Editing a nanobody against a cobalt chelatase

The target is a cobalt chelatase from Tissierellia, possibly a single domain of it. Its site spans helices and loops, with a basic stretch, an acidic stretch and some hydrophobic side chains. All structures and binding outcomes here are computed predictions; none comes from an assay.

Target sequence: MKGITVCFFGTTHMDTYNACIKPIFDYVKNEYGKEYEVEMAFTSRIIKKRLKDRGVMDVKNEKEALDHFKSLGIDEPIVFSTHLLEGLEYEKILSLKEFYPGLRVSKPLFADKDAINEFTKKAIFPEDECTVWMGHGTSHKVDDVYDYCDECFKKNGGENVFVATVEGRRSLETILPELEKFKDKKITLRPMMLVSGDHAKNDMAGDEPDSWKSILTQKGFKVEAVLKGLGEFDFAREMFYDRLKEVL

Starting nanobody: QVQLQESGGGLVQAGGSLRLSCAASGTLSKYHEMGWYRQAPGKEREFVAAIRRGGSTIYADSVKGRFTISRDNAKNTVYLQMNSLKPEDTAVYYCAVEKVDSWSESEKEYWGQGTQVTVSS

Folding the sequences together gives this model.
Amino acid sequence: MKGITVCFFGTTHMDTYNACIKPIFDYVKNEYGKEYEVEMAFTSRIIKKRLKDRGVMDVKNEKEALDHFKSLGIDEPIVFSTHLLEGLEYEKILSLKEFYPGLRVSKPLFADKDAINEFTKKAIFPEDECTVWMGHGTSHKVDDVYDYCDECFKKNGGENVFVATVEGRRSLETILPELEKFKDKKITLRPMMLVSGDHAKNDMAGDEPDSWKSILTQKGFKVEAVLKGLGEFDFAREMFYDRLKEVL
Amino acid sequence: QVQLQESGGGLVQAGGSLRLSCAASGTLSKYHEMGWYRQAPGKEREFVAAIRRGGSTIYADSVKGRFTISRDNAKNTVYLQMNSLKPEDTAVYYCAVEKVDSWSESEKEYWGQGTQVTVSS
């Protein structure tokens, strides 16, 4: 018996759960469910607690999912990580290899430069607009990936494509001087996140003065926010599935 | 750092009303959800209501139709209007703020100290 736990950070927003998380889980279950026991896990303890407290879902965390596989006699379990970066949440999953012999863990989407290059080739949009990807950002050293994503967009012909983060070093302020070159074009804001959750709905697209949409509009840009998580793009889903295939 | 100050608790007769307030302050400008929880003696803390920054609301079944959560963005304050109070609503009511999305480093909960609500029969 084989097993795959499909691990997401999670969300309390059911619209983006249904658009981004459920389709990925359903694909894995439909494609591999004859050979593998397939389970969902959320790595966020707070999101898990909130969903349970509110009677919405009682989803396992990654340890609980692996313990369940052990109880079924599964001794070579797979964790399919849907995280973007090799950050703190991913490191928590990797640490489980000490306690679950035979555990294999897929790499995150942006685990290497080849994957970043592939993403930036596929995520380029028409030159008659300017795309700004909003990443989460982090104090972890992997925050450098966002700088490399921006560089790769430019290398791959995306002079009209930018990356910035809510909480990382590469802030919206750091790209504002370069955005001035695109004052005559529409700025399209997009979340560089699996789901279109609170950051996308509020920090990117909200009506408050400190949202990216509000800041750029106040500076004279024409702005549209697109609440479409990476989990809604066919090419991004395929890149996630390729990460799973690497450990099957 | 987020600082939360609850007020508005007290003693009230069954069938009465109270309005709880929770003012949020501090350096954290990016909270995604504010809510109310309660804990009666000898019981686990339970969810009451939440309001997201975008205005959508969520209620526990036990309070639907009786409690209304709202927020005042100008005052950075969340309110819980509690009507048709019952003795089983007696609890310490806690205000909570969370910042949880796609990255766990910023996964934080901030809780107030609580305000007592006592509903006499």

Numbering is sequential along each chain. Every step edits the binder and is compared with the parent sequence, the best design so far.

Step 1. Binder D101, in CDR3, rests against target H199. Is D101N worth synthesizing for tighter binding?

Prediction: No, it probably binds worse. Asparagine only grazes target F9 and H136, and binder K30 loses its salt bridge to target D210. The negative charge may suit this histidine-rich spot.

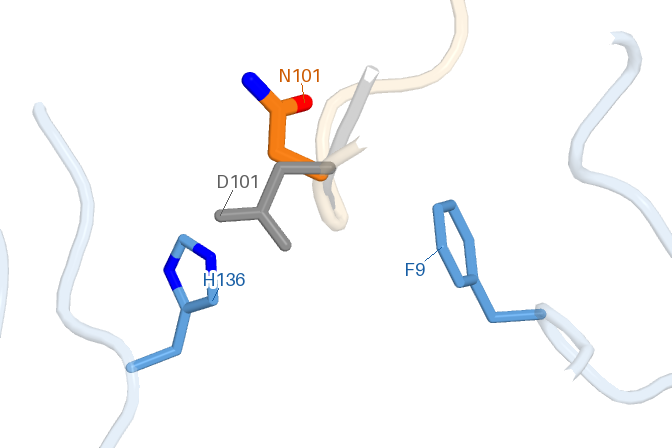
D101N near target F9 and H136, with the old side chain gray, the new one orange and target residues blue. Each close-up shows one of several predicted models, with close polar atoms joined by dashes; some don't hold up in repeat predictions, and the text doesn't count them.

Step 2. Binder E107, in CDR3, lies against target F9, S44 and I46, hydrogen bonding to S44 and the I46 backbone. Would E107N hurt binding?

Prediction: Yes, it is expected to hurt badly. The binder cannot be placed reliably. A shorter, neutral side chain probably fails to sustain those hydrogen bonds.

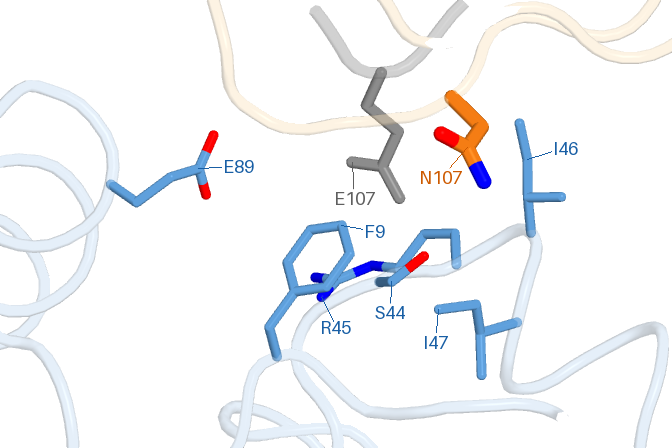
E107N with target F9, S44, R45 and I46.

Step 3. In CDR3, binder D101 meets target H199, while binder E109 touches target I46 and forms salt bridges with K49 and R50. If D101A and E109D go in, does binding go down?

Prediction: Yes, it drops. A101 meets target F9, and D109 keeps I46 but loses the salt bridges, perhaps for lack of reach. Either edit could be responsible.

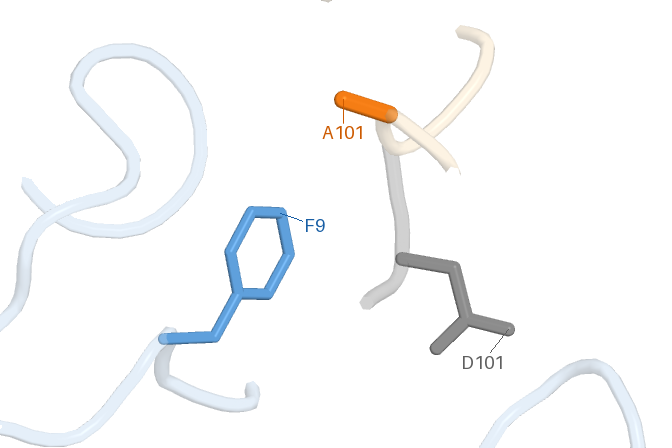
D101A beside target F9.

Step 4. Binder E98, in CDR3, lies along target R50 and forms a salt bridge with it. Is E98D worth making?

Prediction: Yes, it likely binds better. Aspartate keeps the bridge and now touches target I46, so the shorter acid may fit more snugly. E98D joins the parent sequence.

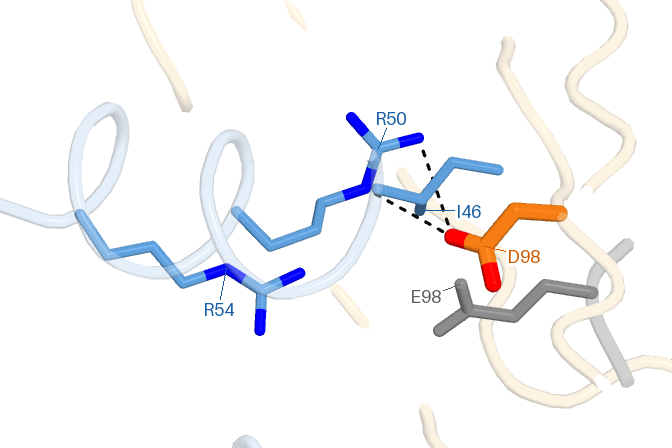
E98D with target I46, R50 and R54.

Step 5. Binder G54, in CDR2, brushes target N202, and binder E109 pairs with target K49 and R50. Would G54Q with E109Y hurt binding?

Prediction: Yes, considerably. Q54 makes only glancing contacts, and Y109 leans on target I46 and K49 without salt bridges. Losing the acid may outweigh new contacts elsewhere with target N202 and D210, though G54Q could also contribute.

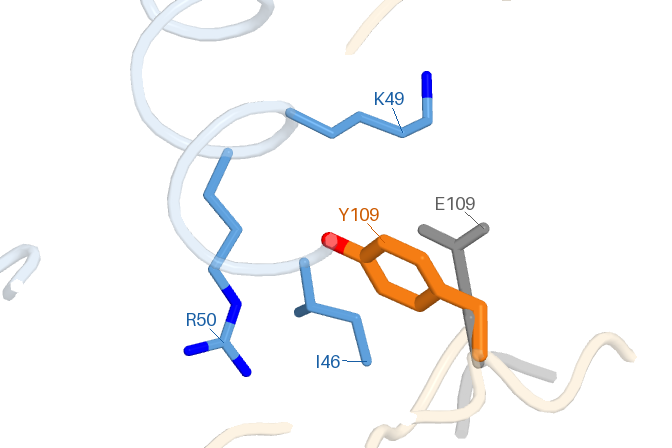
E109Y with target I46, K49 and R50.

Step 6. Binder E33, in CDR1, forms a salt bridge with target R54. Does binding go down with E33F?

Prediction: Yes, it falls. The ring settles against target R50, which apparently does not repay the lost charge pair.

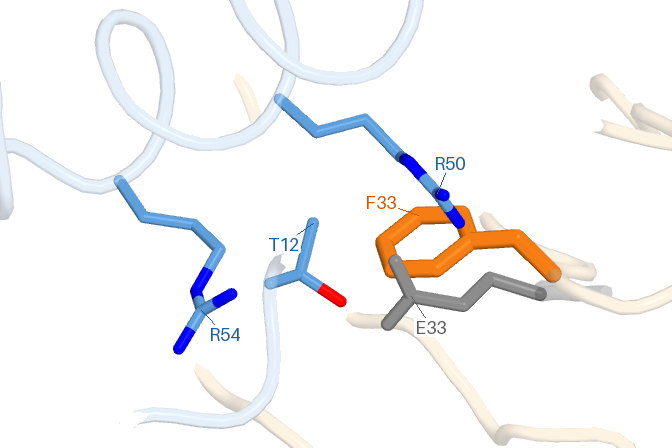
E33F with target T12, R50 and R54.

Step 7. Binder E33 pairs with target R54, and binder D101 now hydrogen bonds to target H136, close to the like-charged E167. Is a variant with E33I and D101G worth synthesizing?

Prediction: No, it probably binds much worse. No dependable placement emerges. Both acids were costly to replace alone, so both edits plausibly contribute.

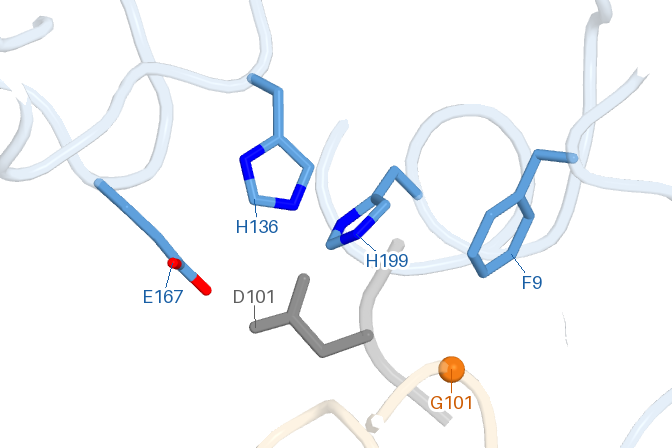
D101G with target F9, H136, E167 and H199.

Step 8. Binder E33 pairs with target R54, while binder D98 pairs with target R50 and touches I46. Would E33L with D98I hurt binding?

Prediction: Yes, severely. The binder's position is again uncertain. Hydrophobic replacements presumably leave the target's arginines short of charge partners.

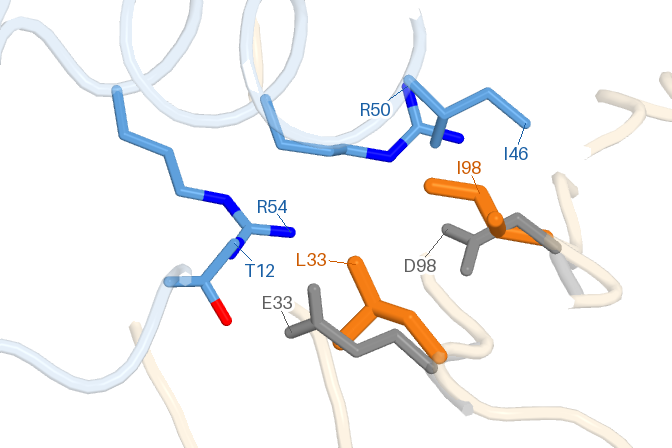
E33L and D98I, laid onto the parent's pose, with target T12, I46, R50 and R54.

Step 9. Binder R53, in CDR2, touches target N202 and forms salt bridges with D203 and E208. Binder K108, in CDR3, skims target I46. Do R53P and K108R lower binding?

Prediction: No, it holds about steady. P53 merely brushes target D198 and N202, R108 still skims I46, and binder Y31 gains contact with target D203. The lost bridges may be worth little. The parent sequence stays.

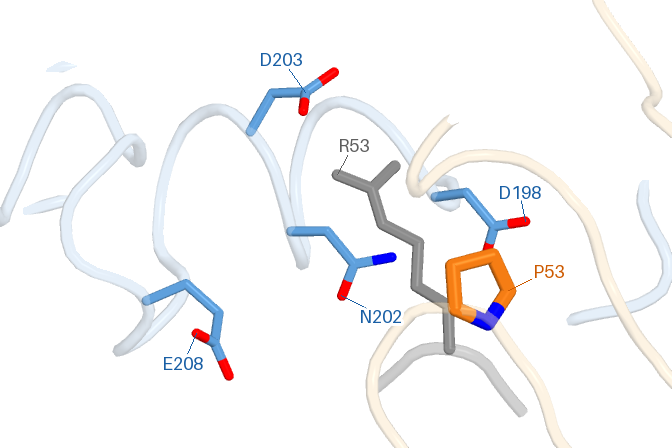
R53P with target D198, N202, D203 and E208.

Step 10. Binder H32, in CDR1, grazes target D198, and binder S102, in CDR3, rests on target F9. Is H32D with S102E worth making?

Prediction: Yes, binding likely improves. E102 keeps F9, D32 presses against D198 despite their like charges, and the backbone of binder G54 gains a hydrogen bond to target N202. These contacts do not clearly explain the gain or single out either edit. Both are carried forward.

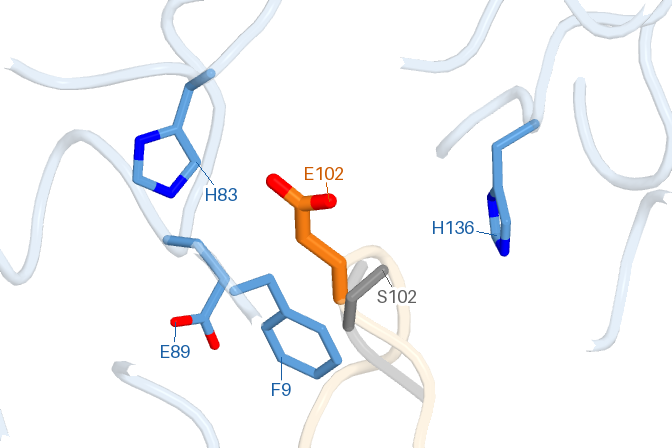
S102E with target F9, H83, E89 and H136.

Step 11. Binder V100, in CDR3, nestles against target F9, I46 and I47, while binder E109 now only brushes target I46. Would V100L with E109M hurt binding?

Prediction: Yes, a great deal. Both new residues keep the same neighbors, so the contacts offer no explanation. Losing negative charge near the basic helix is one possibility.

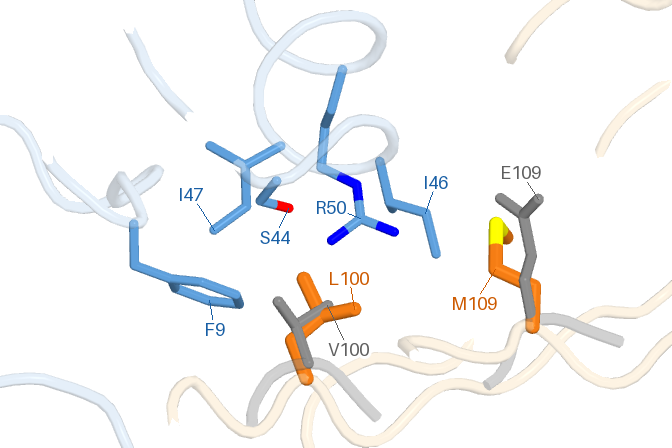
V100L and E109M with target F9, I46, I47 and R50.

Step 12. Binder R53 touches target N202 and pairs with D203 and E208. Binder E107 hydrogen bonds to target S44 and the backbone of R45 and I46. With R53S and E107D, does binding go down?

Prediction: Yes, it drops. S53 hydrogen bonds to N202, and D107 keeps its bond to S44 but loses those to the backbone. Since position 53 tolerated proline, the shortened acid is the likelier cause.

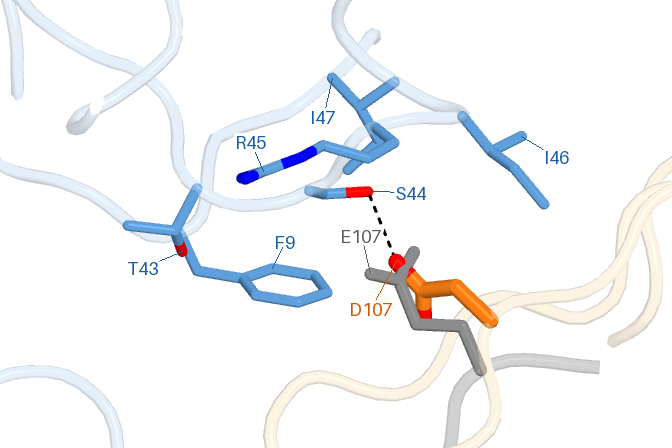
E107D with target F9, S44, R45 and I46.

Step 13. Binder V100 sits against target F9, I46 and I47, and binder E107 bonds to target S44 and the nearby backbone. Is V100W with E107Q worth synthesizing?

Prediction: No, it probably binds far worse. The binder shifts, W100 meets target F9 and H136, and Q107 touches I46 without hydrogen bonds. Backbone NH groups at the start of a helix favor a negative charge, which glutamine lacks, although the bulky tryptophan could share the blame.

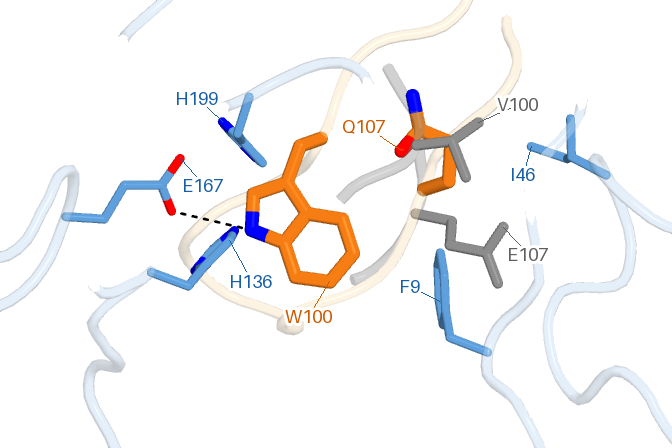
V100W and E107Q with target F9, I46, H136, E167 and H199.

Step 14. Binder I58, in CDR2, lies against target R54. Would I58P hurt binding?

Prediction: Yes, it is expected to. Proline hardly reaches R54, and binder R52 loses a hydrogen bond to target H13. The rigid ring may distort the neighboring backbone.

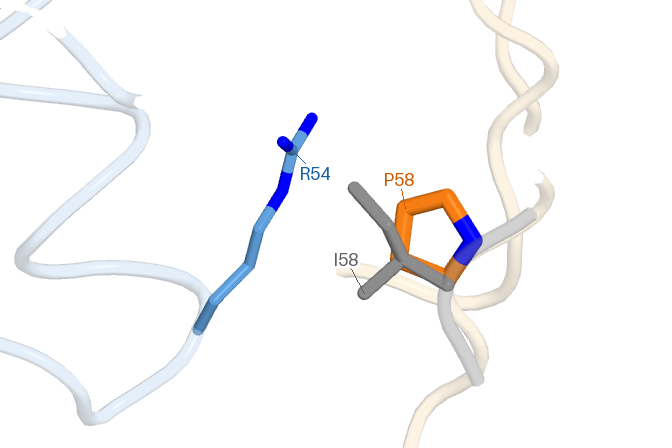
I58P beside target R54.

Step 15. Binder S29, in CDR1, skims target E208, and binder V100 contacts target F9, I46 and I47. If S29E and V100W go in, does binding go down?

Prediction: No, it goes up. E29 has no lasting contact, while W100 keeps valine's partners, adds target T12 and hydrogen bonds to target D198. Binder E33 gains a hydrogen bond to T12, though binder I58 leaves target R54. Tryptophan is the likelier contributor, without being isolated, which also points toward E107Q as the trouble in step 13. Both edits enter the parent sequence.

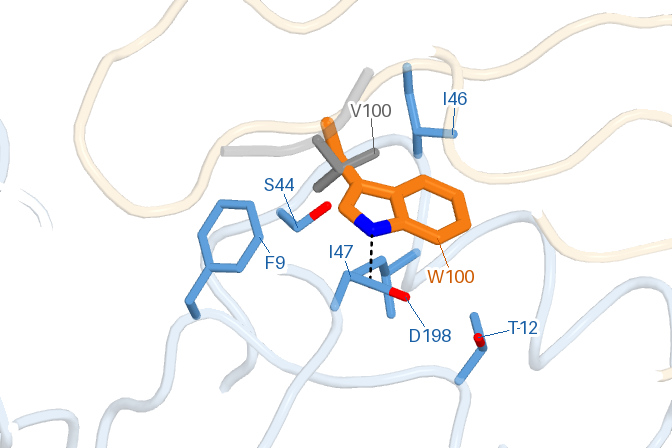
V100W with target F9, T12, I46, I47 and D198.

Step 16. Binder K108 lightly touches target I46. Is K108R alone worth making?

Prediction: Probably not; binding looks unchanged. Arginine is just as peripheral and carries the same charge, which likely explains the indifference. The parent sequence stays.

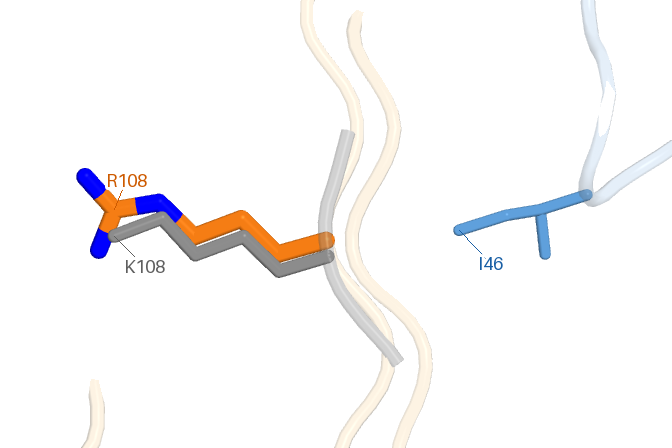
K108R beside target I46.

The best design comes from step 15 and carries S29E, H32D, E98D, V100W and S102E. It is predicted to bind far better than the start, with a confidently modelled interface.

Final nanobody: QVQLQESGGGLVQAGGSLRLSCAASGTLEKYDEMGWYRQAPGKEREFVAAIRRGGSTIYADSVKGRFTISRDNAKNTVYLQMNSLKPEDTAVYYCAVDKWDEWSESEKEYWGQGTQVTVSS

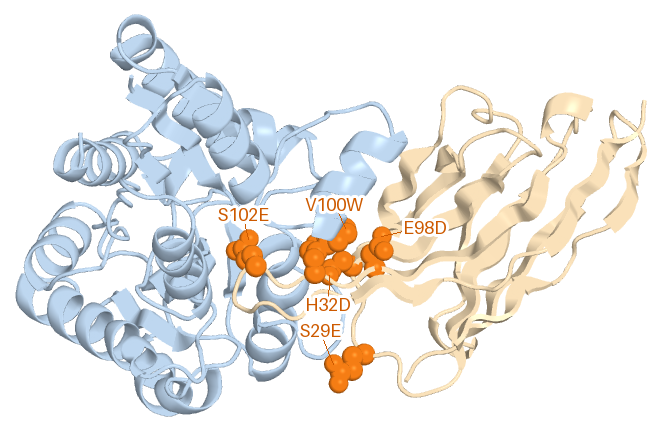
The final complex, with the target pale blue, the binder pale orange and side chains that differ from the start as orange spheres.

Against this target, the predictions favor acids facing the basic helix: binder E33 for target R54, the short D98 for R50, and probably E109 for K49 and R50. Binder position 107 appears to need both the length and the charge of glutamate to hold target S44 and the adjoining backbone. They also favor aspartate at binder 101, near target H136 and H199, and, with E107 intact, tryptophan at 100 against target F9, I46 and I47. Binder framework residues Y37 and F47 cover target R50, D53 and R54, though neither was varied.

Binder positions 53 and 108 look tolerant, and the individual value of E29, D32 and E102 is unresolved. The predictions argue against neutral or hydrophobic replacements for the acids at 33, 98, 101, 107 and 109, against shortening 107 or possibly 109, and against proline at 58.